# Mutating a minibinder against methionine–tRNA ligase

The target is methionine–tRNA ligase, possibly a single domain of it.

Target sequence: MEMQAKPQVTLQEFQNLDLRVGKILEVEAIRGSKKLYKIKVDLGELGKRQTVAGLAPYYEAGELIGKKVVFLTNLKPARLAGELSEGMILAAESNGKVSLLTTDGEIPEGARIL

Starting binder: MKEYLKKYSKEELLQKSYEAAQEIIDYENNINGGEGEGEGEEYEIRQDALKDLYDNEPEEWEKLYDKVKEEKKKQ

The two are predicted to dock like this:
Amino acid sequence: MEMQAKPQVTLQEFQNLDLRVGKILEVEAIRGSKKLYKIKVDLGELGKRQTVAGLAPYYEAGELIGKKVVFLTNLKPARLAGELSEGMILAAESNGKVSLLTTDGEIPEGARIL
Amino acid sequence: MKEYLKKYSKEELLQKSYEAAQEIIDYENNINGGEGEGEGEEYEIRQDALKDLYDNEPEEWEKLYDKVKEEKKKQ
């Protein structure tokens, strides 16, 4: 079944998101979870951030190290499974498959996503 | 086991672990882990109880995890 499209947003609503290129530095499984990783991401001039993501079924921790990702930097911080999460790594999902969004060519960590 | 957890009975710790497993599996069902809802002393106690079960009785943790996962498939 097709998922229903979400309502329209304004350009300003989209521009309220501060999306940046990040580089995955560290990945660690979270005790008590089969799916969650604690991930440290380098955002260049914005420094480093920790996030929590359910990527373990789709990626081994080692294969995530060094990947460039699209990172939402201005998500309200929260604790997930007892671990601090200060942002979100973007991924595509279809029919049980998950693929991380990345840059097509070389661009430095911290670059803005438009 | 964290020292402060010793004041709880085994039954209380299992109940707290069950509730924590519900919270974790909710996050696991979203690739991004959700927006984050847990905080406060009671949340931390539940998380600590589950992690203690995971660390010290992994077969019991596995049974608990599978039970909760199955229950949530019906939601």

All structures and binding outcomes here are computer predictions, and none has been measured.

## Round 1

The starting binder is the first template. Mutating isoleucine 24 to threonine alters a helix 2 residue that rests against target Ser33 and Ala81. The calculation strongly disfavors the change. No reliable pose emerges, perhaps because a smaller, more polar side chain fills this spot poorly.

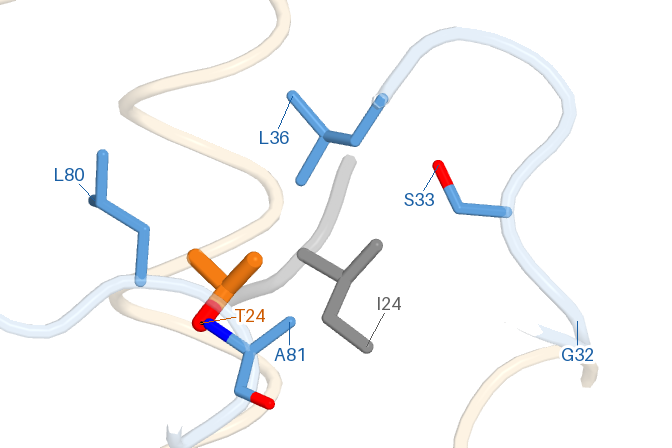
Isoleucine 24 (gray) to threonine (orange), with target Gly32, Ser33, Leu36, Leu80 and Ala81 in blue. Here and below, any dashes link polar atoms that lie close in one sampled model; the text counts only contacts that most of the models share.

## Round 2

This round combines glutamate 28 to isoleucine with tyrosine 43 to arginine. Glu28, in helix 2, hydrogen-bonds to target Ser33 and the backbone of Lys34 and Lys35. Tyr43, in helix 3, lies against target Arg79 and bonds to the Ala81 and Gly82 backbone. The pair is heavily disfavored, and its placement is uncertain. Lost hydrogen bonds or repulsion from Arg79 could be responsible, but the effects cannot be separated.

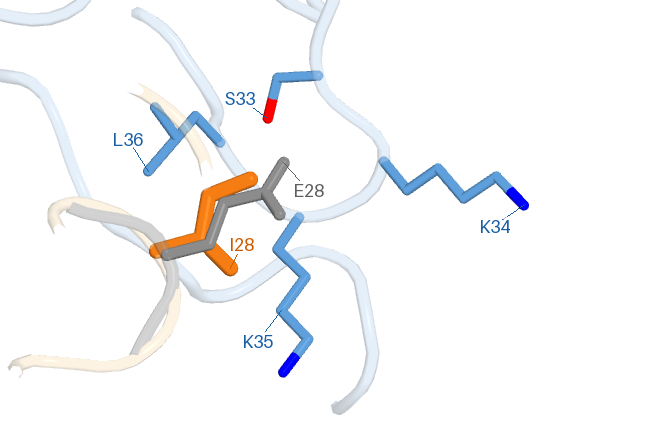
Glutamate 28 to isoleucine, overlaid on the template's pose beside target Ser33, Lys34, Lys35 and Leu36.

## Round 3

The mutation is glycine 38 to tyrosine, at a loop position that grazes target Arg79. It is strongly disfavored, leaving no dependable model of the complex. The loop may need glycine's flexibility or lack room for a ring.

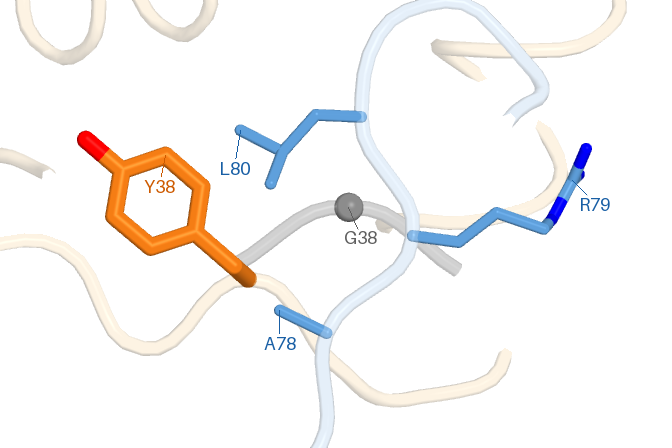
Glycine 38 to tyrosine, with target Ala78, Arg79 and Leu80.

## Round 4

Glycine 38 to phenylalanine alters the same marginal contact with target Arg79. The calculation disfavors this sharply too, and settles on no pose. Tyrosine's hydroxyl is therefore a less likely cause than added bulk or the loss of glycine.

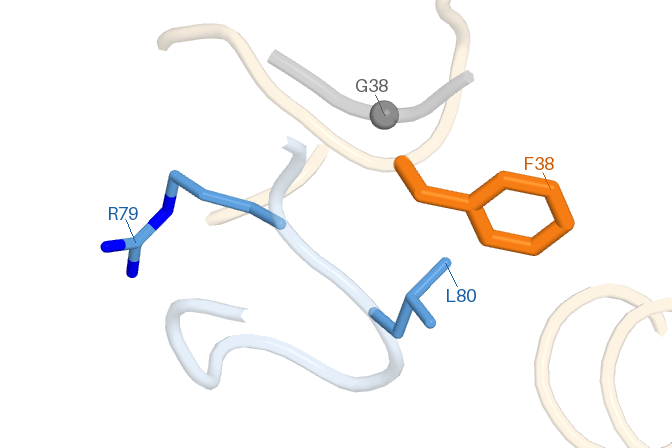
Glycine 38 to phenylalanine, overlaid on the template's pose near target Arg79 and Leu80.

## Round 5

Glutamate 28 to aspartate shortens the side chain that hydrogen-bonds to the target's Ser33–Lys35 loop. The variant is strongly disfavored and cannot be placed reliably. Since the charge is retained, glutamate's reach probably matters.

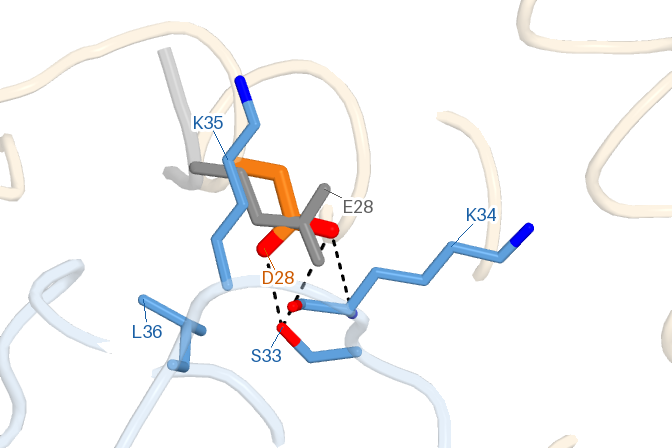
Glutamate 28 to aspartate, with target Ser33, Lys34, Lys35 and Leu36.

## Round 6

Glutamate 37 to methionine replaces a loop residue that only brushes target Arg79. The calculation weighs heavily against it and yields no trustworthy pose. So faint a contact does not explain the result.

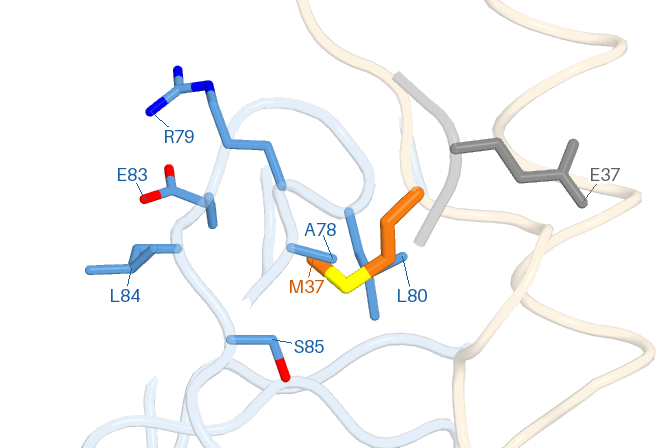
Glutamate 37 to methionine, overlaid on the template's pose near target Arg79, Leu80 and Glu83.

## Round 7

Isoleucine 24 to serine returns to the contact with target Ser33 and Ala81. This mutation is strongly disfavored, with the binding mode left unresolved. As with threonine, the likely cost is lost nonpolar bulk.

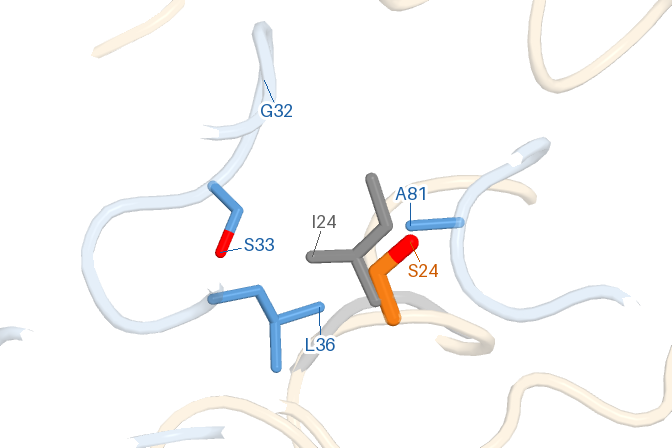
Isoleucine 24 to serine, with target Gly32, Ser33, Leu36 and Ala81.

## Round 8

Asparagine 29 to aspartate changes a helix 2 residue that scarcely reaches target Lys35. The calculation favors it, and it becomes the template. Asp29 lies against Lys35 and forms a salt bridge, although binder Glu28 loses its bond to the target's Lys34 backbone. Negative charge plausibly suits this lysine-bearing loop.

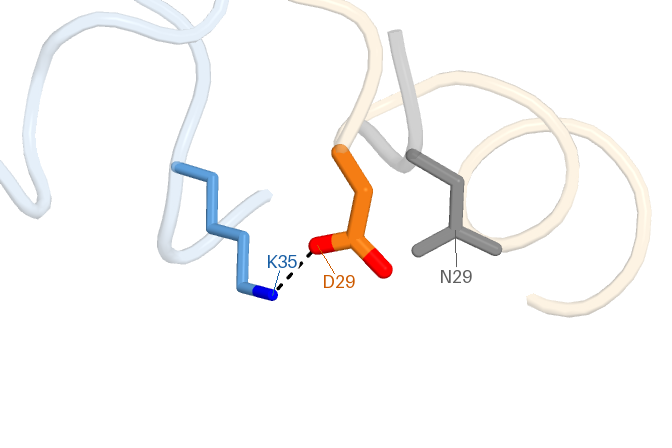
Asparagine 29 to aspartate, beside target Lys35.

## Round 9

Next comes isoleucine 24 to leucine, where the template touches target Ala81. Leucine is disfavored, so isoleucine stays. Leu24 contacts target Leu36 and Ala81, and binder Tyr43 gains a bond to the Arg79 backbone. However, binder Leu50 and Trp61 lose contact with target Gly32 and Ser33, respectively. Shape appears to matter here alongside nonpolar bulk.

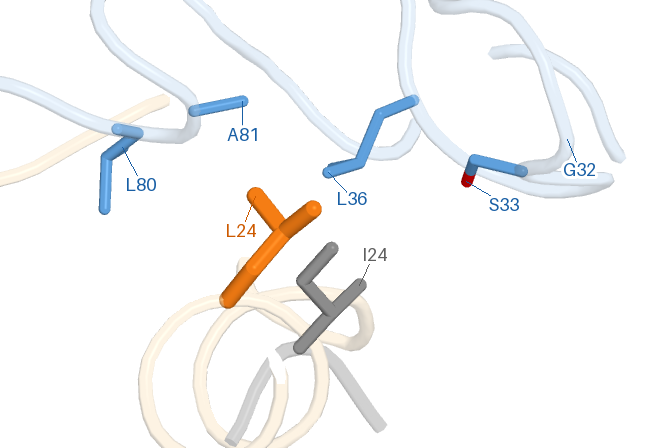
Isoleucine 24 to leucine, with target Gly32, Ser33, Leu36, Leu80 and Ala81.

## Round 10

Aspartate 29 to tyrosine replaces the residue paired with target Lys35. It is disfavored by a wide margin, and no credible pose remains. Removing the charge while adding a large ring may be more than this position tolerates.

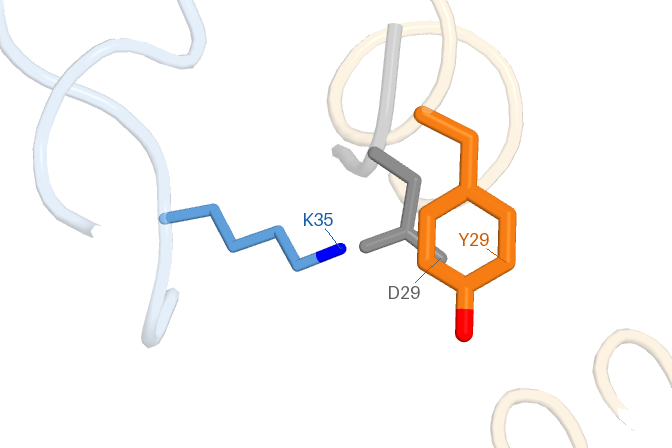
Aspartate 29 to tyrosine, beside target Lys35.

## Round 11

Glutamine 47 to tyrosine alters a helix 3 residue lying against target Ala81 and Gly82. Favored by the calculation, this variant takes over as the template. Tyr47 keeps both contacts, and its flat ring may cover these small residues better. Binder Tyr43 gains a bond to the target's Arg79 backbone, while binder Lys51 forms a salt bridge with target Glu83 but also nears the like-charged Arg31.

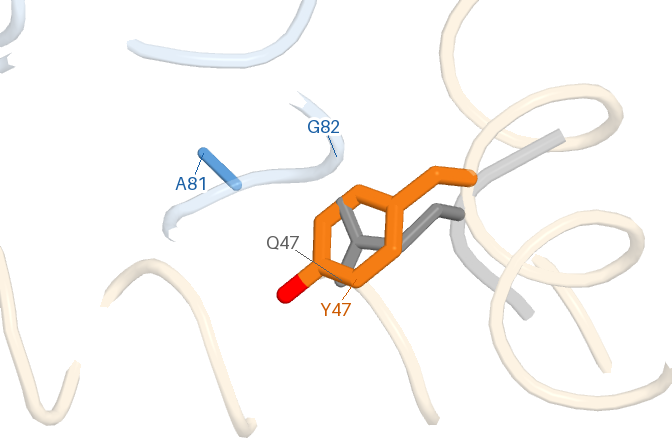
Glutamine 47 to tyrosine, with target Ala81 and Gly82.

## Round 12

Tyrosine 27 to isoleucine is paired with glycine 34 to phenylalanine. Tyr27, in helix 2, rests on target Leu80, which loop residue Gly34 hardly touches. The calculation favors the combination, and both mutations enter the template.

Ile27 contacts target Leu36, Leu80 and Ala81, and Phe34 also meets Leu80. Binder Ile24 gains contact with target Gly32. Binder Ile31 picks up target Ala53, giving up Tyr58, Glu93 and a backbone hydrogen bond to Gly54. Fuller nonpolar coverage of Leu80 is a plausible explanation, but neither mutation can be credited alone.

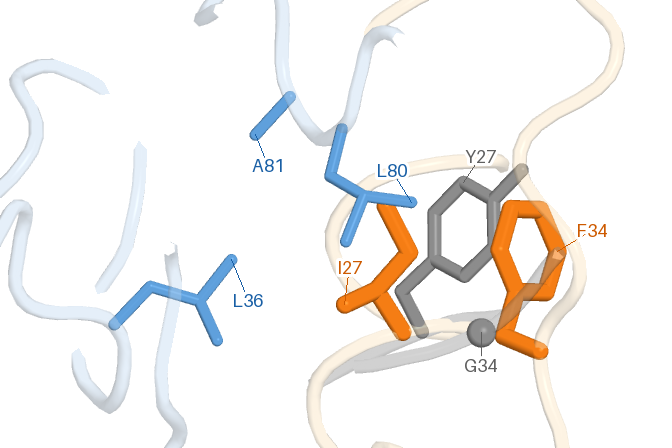
Tyrosine 27 to isoleucine and glycine 34 to phenylalanine, with target Leu36, Leu80 and Ala81.

## Round 13

Aspartate 55 to leucine changes the helix 3 residue that forms a salt bridge with target Arg31. The mutation is disfavored and is dropped. Leu55 still touches Arg31, and binder Lys51 no longer brings its charge close to it, but these apparently do not make up for the lost ion pair.

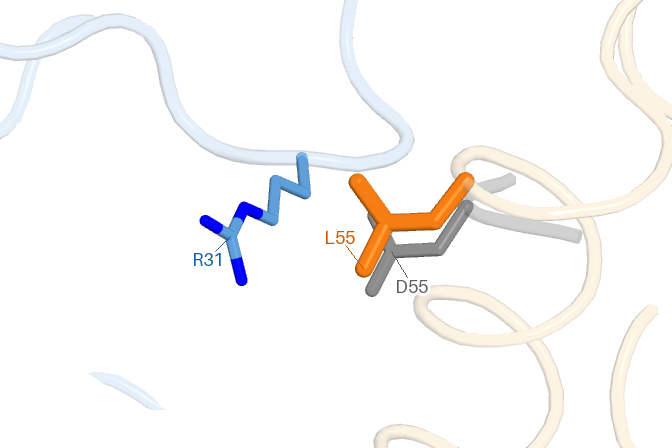
Aspartate 55 to leucine, beside target Arg31.

## Round 14

Isoleucine 31 to leucine alters a loop contact with target Ala53. The calculation is essentially indifferent, and the template stands. Leu31 only skims target Gly54, suggesting that the Ala53 contact contributes little.

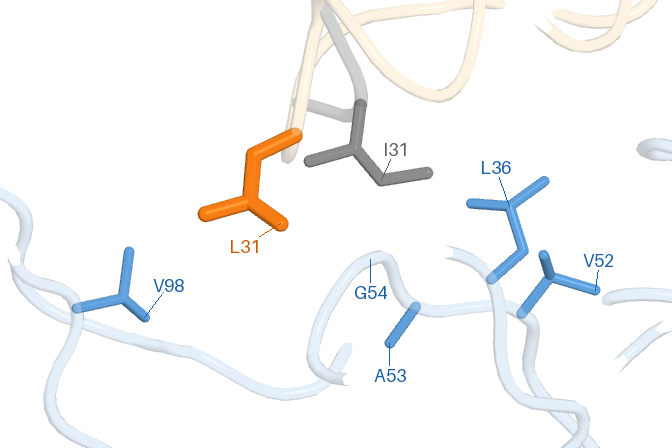
Isoleucine 31 to leucine, with target Leu36, Val52, Ala53, Gly54 and Val98.

## Round 15

Aspartate 29 to glutamate lengthens the partner of target Lys35. The result is neither favored nor disfavored, so Asp29 is kept. Glu29 makes no persistent target contact. Given the asparagine and tyrosine results, nearby negative charge may matter more than a fixed salt bridge.

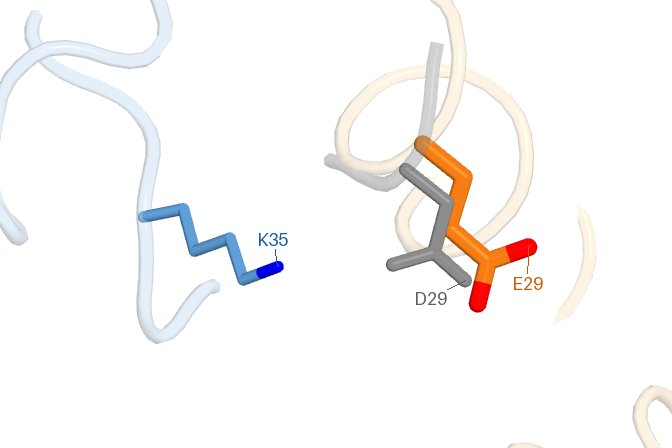
Aspartate 29 to glutamate, beside target Lys35.

## Round 16

Glutamate 23 to leucine changes a helix 2 residue at the fringe of target Ala81. The calculation shows no real preference, and the template is unchanged. Leu23 has no lasting target contact. Binder Glu37 gains contacts with target Leu80 and the Ala81 backbone, while binder Ile24 and Ile31 lose Gly32 and Ala53, respectively. These shifts may offset one another.

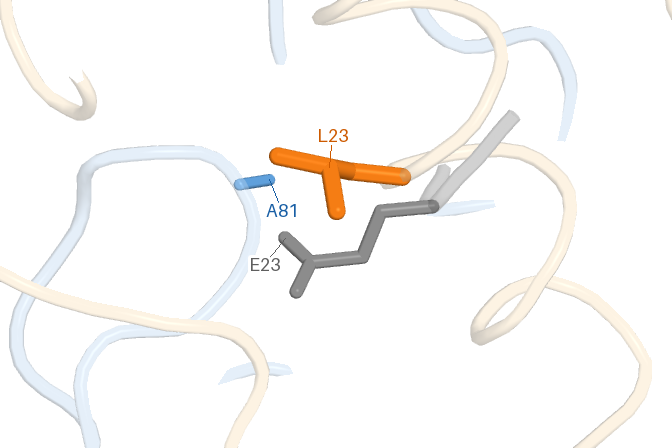
Glutamate 23 to leucine, beside target Ala81.

## Round 17

Glutamate 62 to tryptophan replaces a helix 4 residue salt-bridged to target Lys34. It comes out about level in the calculation and is not adopted. Trp62 spreads over target Gly32, Ser33 and Lys34. The binder loses the Asp29 and Lys51 salt bridges and Leu50's contact with target Gly32, so the new packing may only balance those losses.

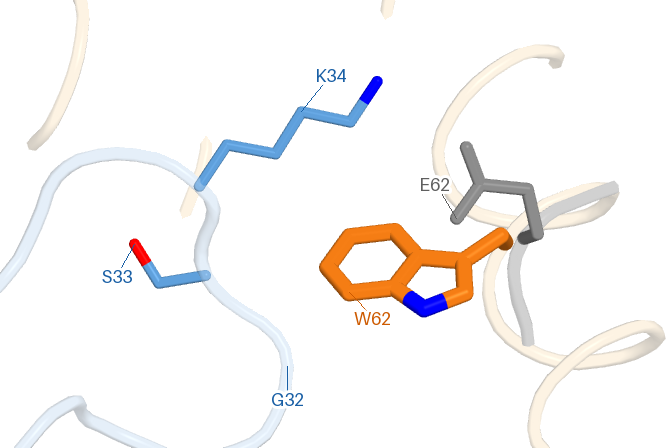
Glutamate 62 to tryptophan, with target Gly32, Ser33 and Lys34.

## What the predictions favor

The best design is the round 12 template, carrying Ile27, Asp29, Phe34 and Tyr47. The calculation strongly favors it over the starting binder and models its interface with confidence.

Final binder: MKEYLKKYSKEELLQKSYEAAQEIIDIEDNINGFEGEGEGEEYEIRYDALKDLYDNEPEEWEKLYDKVKEEKKKQ

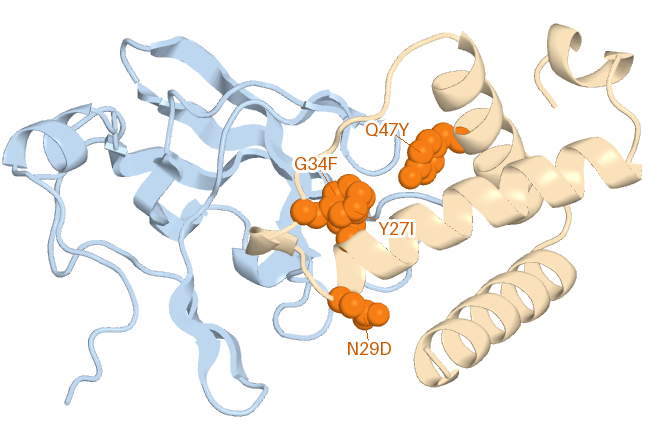
The final complex, with the target pale blue, the binder pale orange and side chains that differ from the start as orange spheres.

The predictions favor nonpolar coverage of target Leu36, Leu80, Ala81 and Gly82. On the binder, this means isoleucine at 24, tyrosine at 47, and Ile27 together with Phe34. Binder Tyr43, Leu50, Tyr54, Trp61 and Tyr65 add packing, though none is tested alone.

Around the target's basic residues, acidic side chains are generally preferred: Glu28 for its reach to the Ser33–Lys35 loop, aspartate or glutamate at 29 near Lys35, and Asp55 opposite Arg31. Binder Glu44 and Asp66 make untested salt bridges with target Arg79 and Lys34. Binder positions 23, 31 and 62 each tolerate the one substitution tried.

The predictions argue against serine, threonine or leucine at binder position 24, a shortened acid at 28, tyrosine at 29 and leucine at 55. They also favor keeping Glu37 and avoiding aromatic rings at Gly38, even though both loop residues have little contact with the target.